What a Nanobody Needs to Hold the Side of a Beta Helix

The surface at issue is one flank of a small beta helix, where exposed strands meet the loops that join them. It mixes two characters: arginines give it positive charge, while small and greasy residues leave shallow patches between them. The binder, a nanobody, lays all three of its variable loops here, helped by one framework residue. The target is a right-handed beta helix domain-containing protein from Tetrasphaera, and the stretch shown may be one domain of it. Everything below, from the structures to the verdicts on binding, is computed and not measured in a laboratory.

Target sequence: MMTVKNNILLHNNHNRIGVFDNTVRGGIQVAGNDSPAIRLRNNTVGHNMALRNNDVKIAFVAKNNTIGGQGQCFGNDIAPTGSGNTAGGGLTGQCTNLD

Starting nanobody: EVQLVESGGGLVQPGGSLRLSCAASGSNVNFDIMAWYRQAPGKGRELVAGIADDGQTNYADSVKGRFTISRDNAKNTLYLQMNSLRPEDTAVYYCAFYDKDNWGIDDKQYWGQGTLVTVSS

This is the structural model for those sequences.
């Protein structure tokens, strides 16, 4: 399923987070969440995808995302796992092994 | 309506082992995440171990190397093998199952009633 949005901003959530099959003209920011699982799959992002300061308990996955800017992963309790991510501005921090 | 039933709790001596089970019944709901939590007297509820439908696992530091979580998706049953038990593991253990089809803000989760594990001489 393809969804077109300006930005995706998810913060202060306590539930599972799934960001799937989106086209985002701006950026994705997933920050400050206390969540059992965060998964981001098959998104096309015009700017940055930032995953910052999340307390992820069980599953943290980023797979097959196409990022125009940077992939930024910092301050998360566990590093995201995954593959197939591309970032025009590079994958940084805890994201460096997601390509 | 989903009901979760824990079993396998009891009284055990330090160094002993127990195997907890949690079975879901009465529904055709598929589950994403299954997890064990525990709550000792006077303390908050804490994650012990979790397992996702893709096999990804996480354990609390206090139980790593001693506890093993597993699941049987065909039976909608979650297990926790607890070895080398210590008095500090004494708690009510709860299972929690998260609905695979209900993601995001309206996250649907189910809890068991709890099973007591007591580790004492």
């Amino acid at each position: 399923m393809m969804t077109v949005k300006n930005n995706i901003l998810l913060h202060n959530n306590h539930n599972r987070i799934g960001v799937f099959d989106n086209t985002v003209r701006g950026g994705i920011q997933v920050a400050g969440n206390d969540s059992p699982a965060i998964r981001l799959r098959n998104n096309t992002v015009g700017h940055n995808m930032a995953l910052r300061n999340n307390d992820v308990k069980i599953a943290f996955v980023a797979k097959n995302n196409t990022i125009g800017g940077q992939g930024q992963c910092f301050g998360n309790d566990i590093a995201p796992t995954g593959s197939g991510n591309t970032a025009g501005g590079g994958l940084t921090g805890q994201c460096t092994n997601l390509d | 309506e989903v009901q979760l039933v824990e079993s396998g709790g009891g009284l055990v001596q330090p160094g002993g082992s127990l195997r907890l089970s949690c079975a879901a019944s009465g529904s055709n709901v598929n589950f994403d995440i299954m997890a064990w939590y525990r709550q000792a007297p006077g303390k908050g509820r804490e994650l012990v171990a979790g397992i996702a439908d893709d096999g990804q696992t996480n354990y609390a530091d206090s139980v790593k190397g001693r506890f093993t979580i597993s699941r049987d998706n065909a039976k909608n049953t979650l297990y926790l093998q607890m070895n080398s038990l210590r008095p500090e593991d004494t708690a009510v253990y709860y299972c929690a199952f998260y609905d695979k089809d209900n993601w995001g803000i309206d996250d649907k989760q189910y809890w068991g009633q709890g099973t007591l594990v007591t580790v004492s001489s």

Numbers simply count along each chain as shown, not by an antibody scheme. On the target, the strands contribute Ile17, Gly18, Phe20, Ala37, Arg39, Arg41, Ala59 and Val61, and the loops contribute Asn15, Arg16, Pro36, Val56, Lys57, Ile58, Ile78 and Thr81. In the starting model, the binder's Asp32 forms salt bridges with the target's Arg16 and Arg39, its Ile33 and Tyr98 lie against the area around Arg16 and Pro36, and its Trp103 spreads over Arg16, Ile17, Gly18, Phe20 and Arg39. Each round below changes the working design, meaning the best one so far, and a mutation is kept only if the result ranks better.

Q: Asp107 sits in the binder's third loop. Its side chain forms a salt bridge with the target's Arg16, hydrogen-bonds to that residue's backbone, and rests on Asn15 and Arg16. What happens with D107G?

A: The mutant ranks worse, so Asp107 stays. The model gives no trustworthy placement for Gly107, so its new contacts can't be read. The likely reason is simple: glycine has no side chain, and so no negative charge to offer an arginine.

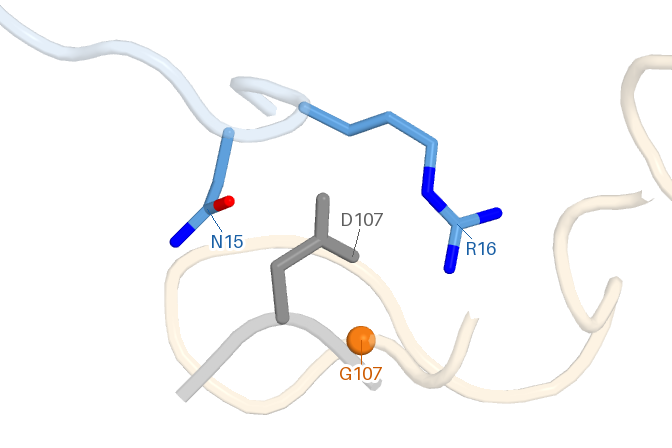
D107G in the third loop, with the old side chain in gray, the new residue in orange and the target's Asn15 and Arg16 in blue. Dashes in these pictures mark polar contacts in a single prediction; the description keeps to bonds found in a majority of the models.

Q: Tyr98, also in the third loop, lays its ring against the target's Arg16 and Pro36. How does Y98E fare?

A: It comes out behind in the prediction, and the tyrosine is retained. Here too the new residue is not placed reliably. A plausible reading is that glutamate, though its charge could suit Arg16, gives up the aromatic surface that covered Pro36.

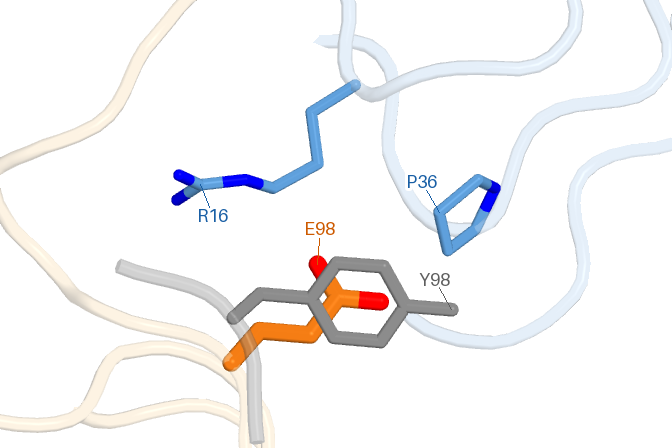
Y98E beside the target's Arg16 and Pro36.

Q: Asp54, in the second loop, has no lasting contact with the target. D54E keeps the negative charge and lengthens the side chain by one carbon. Does that matter?

A: Yes, this is a better predicted binder, and Glu54 enters the working design. The new side chain lies along the target's Arg39 and forms salt bridges with both Arg39 and Arg41, while the binder's Leu47 picks up contact with Ile58. The extra length probably lets the acid reach arginines that aspartate could not.

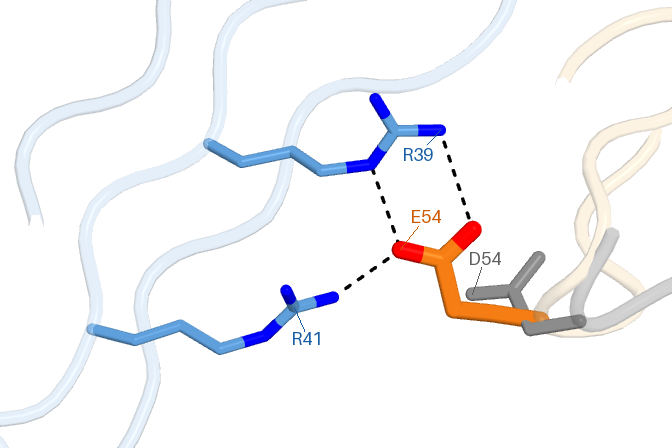
D54E in the second loop, near the target's Arg39 and Arg41.

Q: Asn58, near the end of the second loop, hydrogen-bonds through its side chain to the backbone of the target's Lys57 and rests on that lysine. What does N58Q do?

A: Nothing that the prediction can tell apart: the mutant ranks level, and Asn58 stays. Gln58 loses the hydrogen bond but lies against Lys57, Ile58 and Ile78. The wider contact may roughly pay for the lost bond.

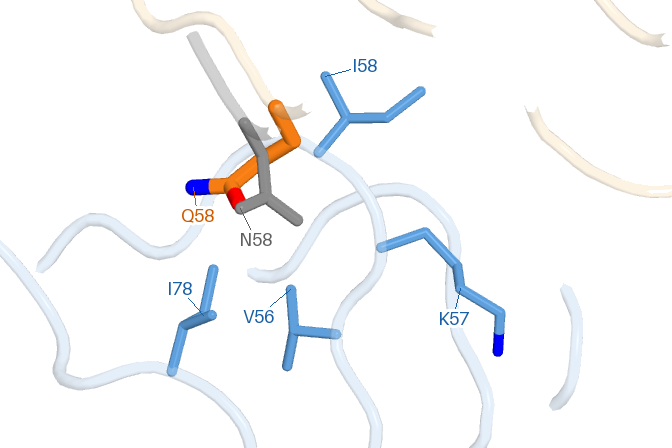
N58Q, with the target's Val56, Lys57, Ile58 and Ile78.

Q: Two mutations now arrive together. Gln56, in the second loop, rests on the target's Ala59, and Ile105, in the third, only brushes Asn15. What comes of Q56I with I105P?

A: The pair is predicted to improve binding, and both join the working design. Ile56 still rests on Ala59, and Pro105 still only brushes Asn15. A greasy side chain may suit Ala59 better than a polar one, but the contacts hardly change and the two effects can't be separated.

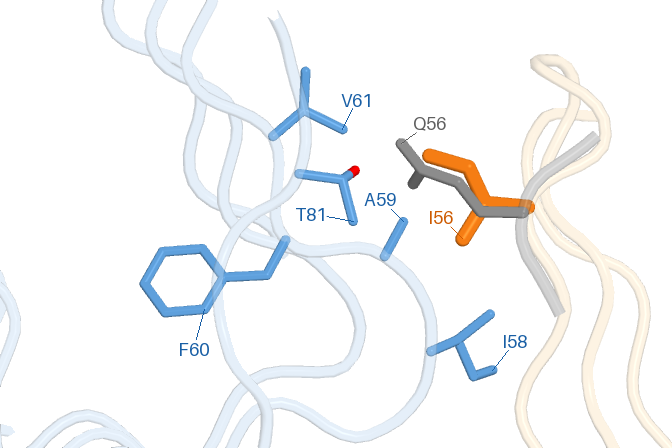
Q56I, with the target's Ile58, Ala59, Phe60, Val61 and Thr81.

Q: Ile56 now rests on the target's Ala59, and Lys108, in the third loop, grazes Arg16. Consider I56L with K108R, two swaps that each keep the chemical character of the original.

A: The result is a tie, and the working design is unchanged. Leu56 holds the contact with Ala59, Arg108 still grazes Arg16, and the binder's Trp103 gains contact with Gly18 and Phe20. Since both swaps are conservative, a small effect is unsurprising.

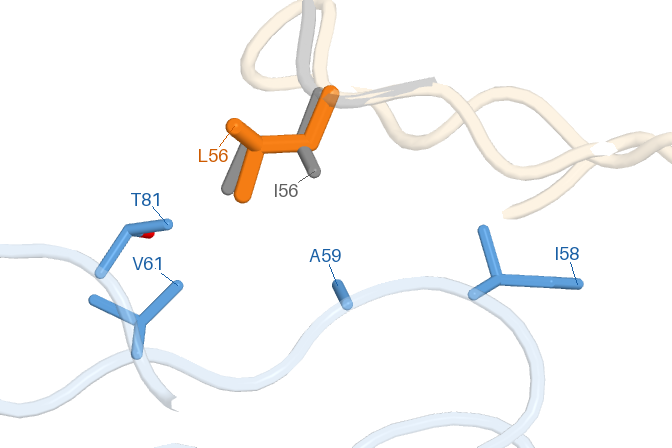
I56L, with the target's Ile58, Ala59, Val61 and Thr81.

Q: Asn102, in the third loop, just grazes the target's Arg16, and Gln109, at the loop's far end, has no steady contact. What do N102H and Q109K do together?

A: The pair is superior by the score, and by a large margin, so both are carried forward. His102 makes a hydrogen bond from its backbone to Arg16, Lys109 still touches nothing steadily, and Trp103 now covers Gly18 and Phe20. These contacts don't fully account for so large a gain, and nothing here divides the credit between the two.

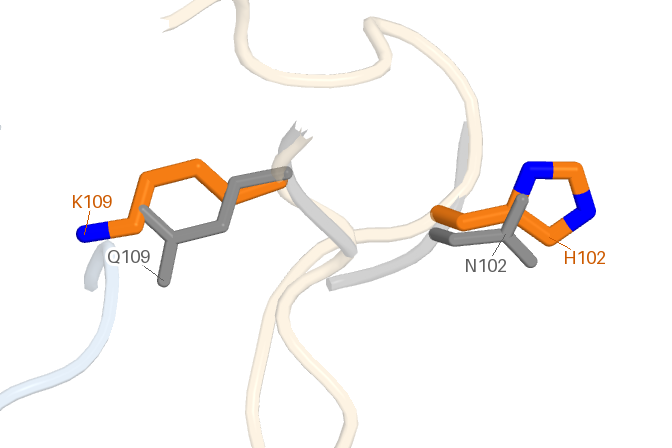
N102H and Q109K in the third loop, with no target residue close enough to be drawn.

Q: Gly50, at the base of the second loop, brushes the target's Ile58, while Asn58 holds the backbone of Lys57 and rests on that residue. What follows from G50A with N58L?

A: Predicted binding is badly impaired, and neither is kept. Ala50 and Leu58 both press on Ile58, Glu54 reaches Val61, and Lys108 gains a backbone hydrogen bond to Arg16. Against that, Ile33 leaves Pro36 and Leu47 leaves Lys57. One likely cost is that leucine cannot replace asparagine's hydrogen bond, though the alanine may share the blame.

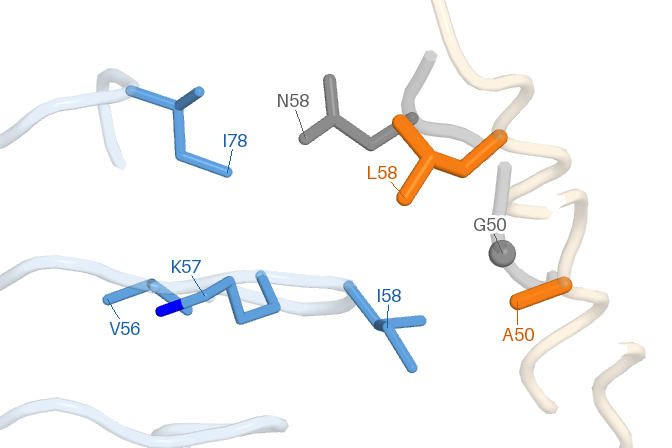
G50A and N58L, with the target's Val56, Lys57, Ile58 and Ile78.

Q: Tyr98 covers the target's Arg16 and Pro36, and His102 bonds to Arg16 through its backbone. What if Y98T and H102D come in together?

A: The double mutant ranks worse, and the working design stands. Thr98 keeps Arg16 but loses Pro36, while Asp102 keeps the backbone bond. Trp103 gains Ile17, yet Ile33 lets go of both Arg16 and Pro36, and Leu47 of Lys57. Threonine is probably too small to cover what the tyrosine ring covered, though the pair leaves the share of H102D open.

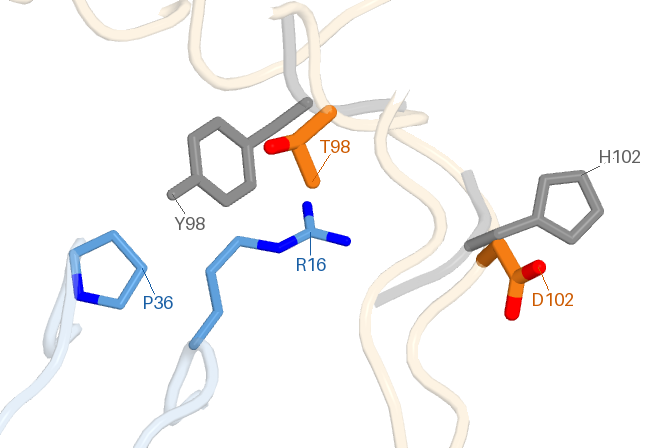
Y98T and H102D, with the target's Arg16 and Pro36.

Q: Three mutations come next. Ile33, in the first loop, rests on the target's Arg16 and Pro36; Asp107 has its salt bridge and hydrogen bond at Arg16; Lys108 grazes Arg16. Can I33M, D107G and K108E together shift the acid one place along?

A: In the model the acid does shift, but the triple mutant is a far poorer predicted binder and is dropped. Glu108 takes over the contacts that Asp107 had, and Met33 reaches Arg16, Pro36, Ala37 and Ile58. Tyr98 also gains Ile58. Elsewhere, Leu47 loses Ile58, His102 its backbone bond and Trp103 its hold on Phe20. Perhaps those losses outweigh the rebuilt salt bridge, but no single mutation can be blamed.

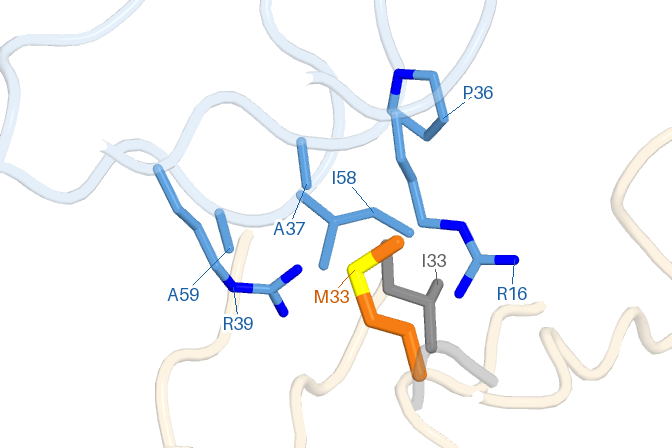
I33M in the first loop, with the target's Arg16, Pro36, Ala37, Arg39, Ile58 and Ala59.

Q: Asn58 holds the backbone of the target's Lys57, Pro105 makes a backbone hydrogen bond to Asn15, and Asp107 grips Arg16. What do N58F, P105H and D107Q do as a set?

A: The set falls far behind in the prediction, and none of it is adopted. Phe58 rests on Lys57 and Ile58, while His105 has no steady contact. Gln107 keeps the hydrogen bond to Arg16's backbone and adds one to its side chain, but has no charge for a salt bridge. Trp103 gains Ile17, and Gly104 loses its backbone bond to Asn15. The missing charge is a likely part of the cost, among three changes.

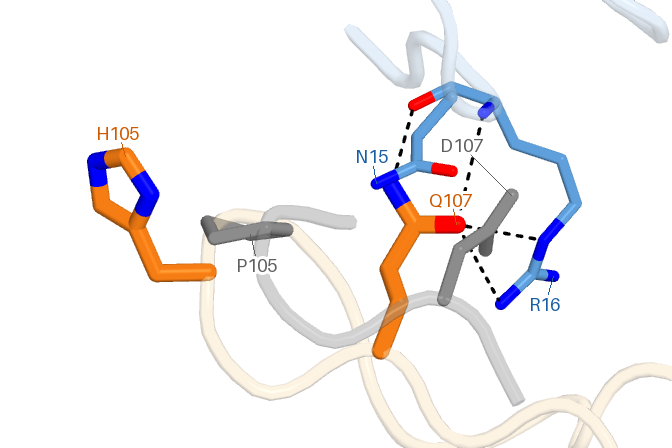
P105H and D107Q, with the target's Asn15 and Arg16.

Q: Ile51, in the second loop, makes only passing contact with the target's Ile58. Does I51M change much?

A: It is inferior by the score, so isoleucine remains. Met51 makes the same passing contact, and Glu54 even gains Val61. The contacts don't explain the drop.

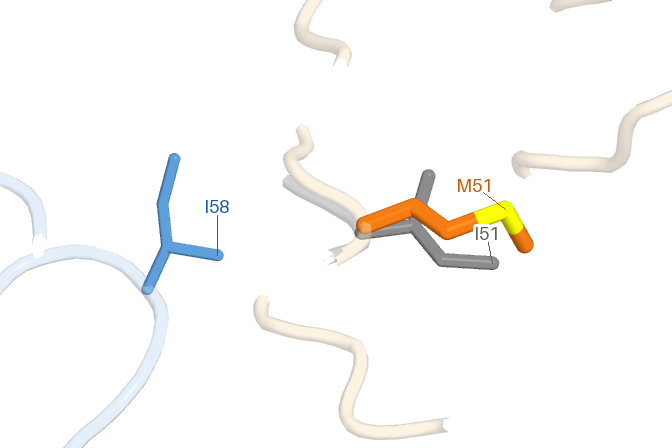
I51M near the target's Ile58.

Q: Asp106, in the third loop, has no steady contact with the target. D106R reverses its charge. Is there a price?

A: None that shows: the mutant ranks about even, and Asp106 stays for now. Arg106 has no steady contact either, which fits a side chain that matters little to the interface.

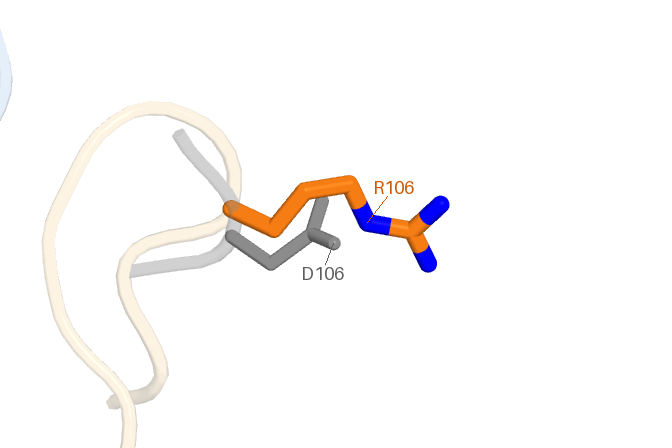
D106R in the third loop, with no target residue close enough to be drawn.

Q: Gly50 brushes the target's Ile58, and Asp107 holds Arg16 by charge and hydrogen bond. What about G50A with D107N, where asparagine nearly matches aspartate in size but is neutral?

A: The pair is predicted to impair binding severely, and it goes no further. Ala50 presses on Ile58. Asn107 keeps its packing and its bond to Arg16's backbone, with a plain hydrogen bond where the salt bridge was. Ile33 loses Pro36, and Leu47 loses Lys57 and Ile58. The lost charge probably hurts, but G50A may contribute too.

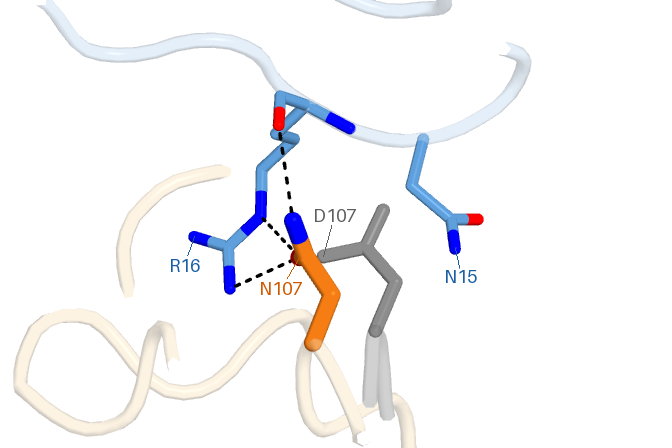
D107N, with the target's Asn15 and Arg16.

Q: Trp103, in the third loop, covers the target's Arg16, Gly18 and Phe20, and Asp107 sits at Arg16. What if W103L removes one large ring while D107W adds another nearby?

A: The exchange ranks far worse, and both original residues stay. Leu103 has no steady contact, Trp107 rests only on Asn15, and Pro105 loses its backbone bond to Asn15. Leucine is likely too small to span the tryptophan's patch, and tryptophan cannot supply aspartate's charge.

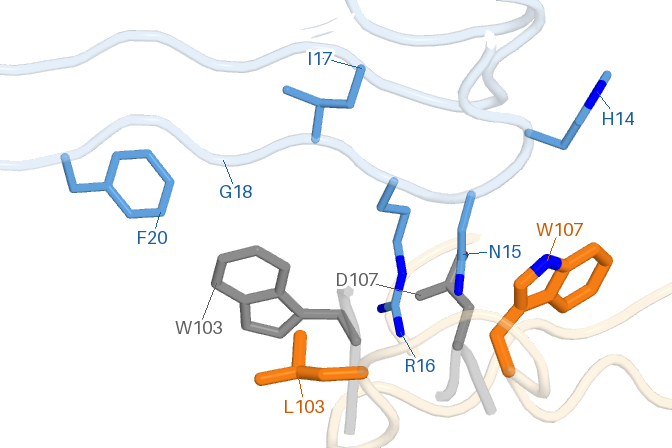
W103L and D107W, with the target's His14, Asn15, Arg16, Ile17, Gly18 and Phe20.

Q: Tyr98 covers the target's Arg16 and Pro36, Asp99 bonds to Arg16 through its backbone, and Gly104 does the same to Asn15. What do Y98E, D99E and G104D do together?

A: They come out far behind, and the working design is untouched. Glu98 does form a salt bridge with Arg16, and Glu99 keeps its backbone bond, but Asp104 loses its own. Ile33 drops Pro36, Leu47 drops Ile58, and His102 loses its backbone bond. One more charge pair at Arg16 seems not to repay these losses, though the set can't be split.

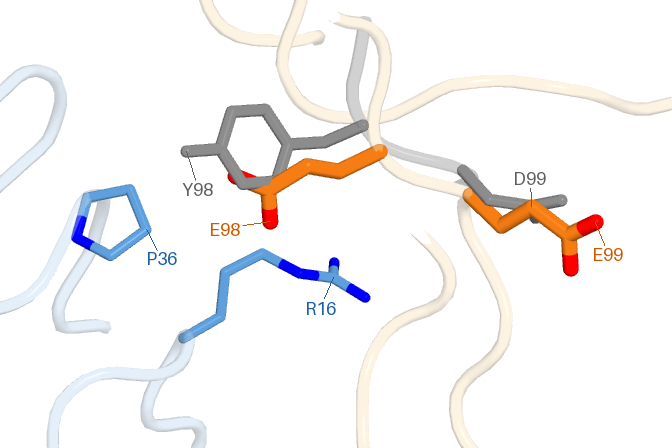
Y98E and D99E, with the target's Arg16 and Pro36.

Q: Ile56 rests on the target's Ala59. I56L was seen earlier beside K108R; what does it do alone?

A: Alone, it ranks worse, and Ile56 stays. Leu56 still rests on Ala59, and Trp103 gains Ile17, so the contacts offer no explanation.

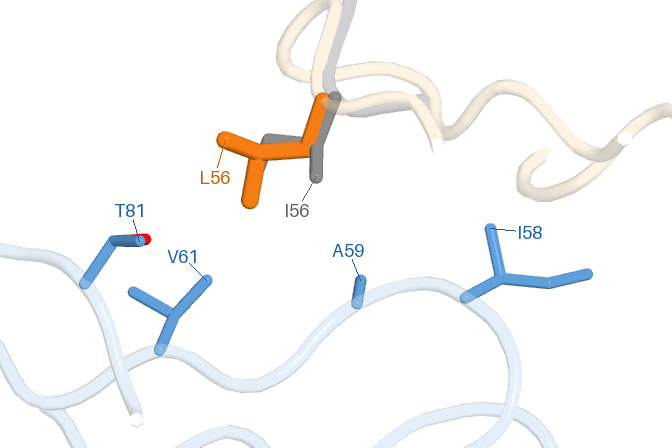
I56L on its own, with the target's Ile58, Ala59, Val61 and Thr81.

Q: Asn30, in the first loop, and Asp106, in the third, have no steady contact, while Ile33 rests on the target's Arg16 and Pro36. What do N30T, I33L and D106R bring as a trio?

A: The trio comes out ahead, and all three enter the working design. Leu33 now lies against Arg16, Pro36, Ala37 and Ile58. Thr30 touches nothing steadily, Arg106 brushes Asn15, and Leu47 gives up Ile58. Leucine's broader greasy contact may help, but the trio doesn't prove it.

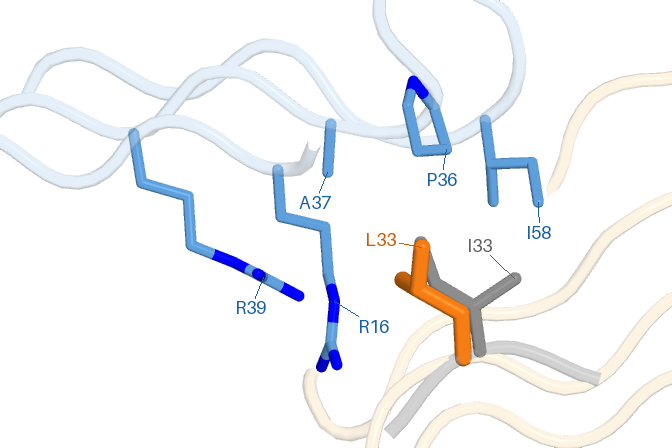
I33L, with the target's Arg16, Pro36, Ala37, Arg39 and Ile58.

Q: Leu33 covers the target's Arg16, Pro36, Ala37 and Ile58, beside Tyr98 on Arg16 and Pro36. What happens with L33F and Y98E together?

A: The double mutant is a far poorer predicted binder, and neither is kept. The model places neither new side chain with confidence, so the contacts can't say why. Loss of the tyrosine ring is a likely factor, since Y98E also ranked worse alone.

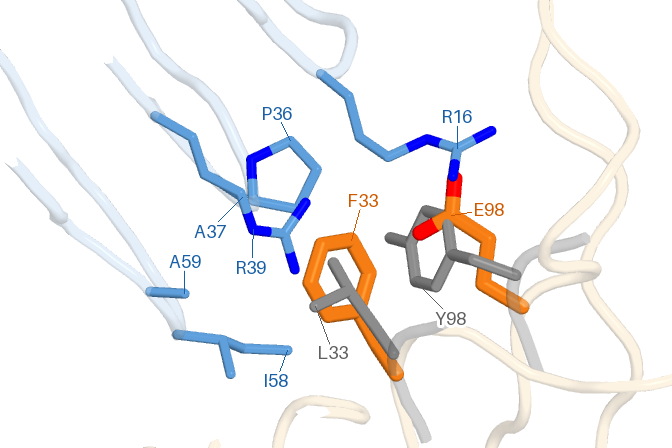
L33F and Y98E, with the target's Arg16, Pro36, Ala37, Arg39, Ile58 and Ala59.

The best design overall is therefore the one that took in N30T, I33L and D106R, on top of D54E, Q56I, I105P, N102H and Q109K. It ranks far better than the starting nanobody, and its modelled interface is confident.

Final nanobody: EVQLVESGGGLVQPGGSLRLSCAASGSNVTFDLMAWYRQAPGKGRELVAGIADEGITNYADSVKGRFTISRDNAKNTLYLQMNSLRPEDTAVYYCAFYDKDHWGPRDKKYWGQGTLVTVSS

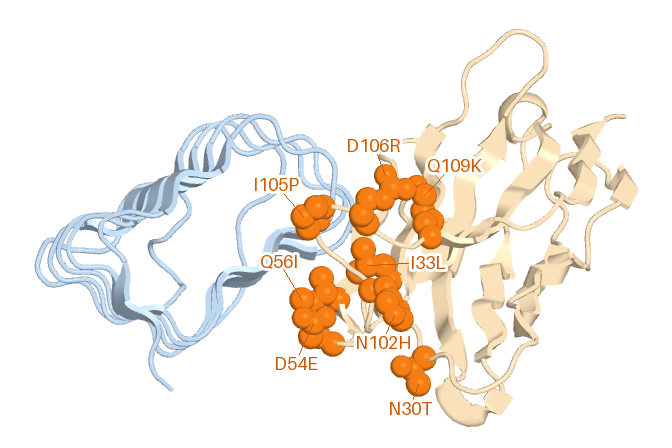
The whole final complex, with the target in pale blue, the binder in pale orange and the side chains that differ from the start as orange spheres.

What does this target want from a binder? The predictions favor acids facing its arginines. Position 107 wants aspartate: glycine alone ranks worse, and asparagine, glutamine and tryptophan all appear in sets that fall far behind. Position 54 wants the longer glutamate, which meets Arg39 and Arg41. Asp32 keeps its salt bridges to Arg16 and Arg39 and was never varied.

Around those charges, the predictions favor well-fitted greasy and aromatic surface. Position 98 wants tyrosine over Arg16 and Pro36, since every round that replaces it ranks worse, even when glutamate gains a salt bridge. Position 103 appears to want tryptophan, though leucine was tried only beside D107W. Position 56 favors isoleucine on Ala59, with leucine worse alone and level beside K108R. Leucine at 33 arrived in a winning trio, while methionine and phenylalanine were seen only in losing sets. At 58, asparagine and glutamine rank level, and the greasy replacements appear only in sets that lose badly.

The predictions advise against removing the charge at 107, trading away the ring at 98, or putting methionine at 51. They also urge caution with alanine at 50, which appears in two heavily losing pairs but never alone. The large gain from N102H and Q109K is worth keeping as a pair, with its cause still open.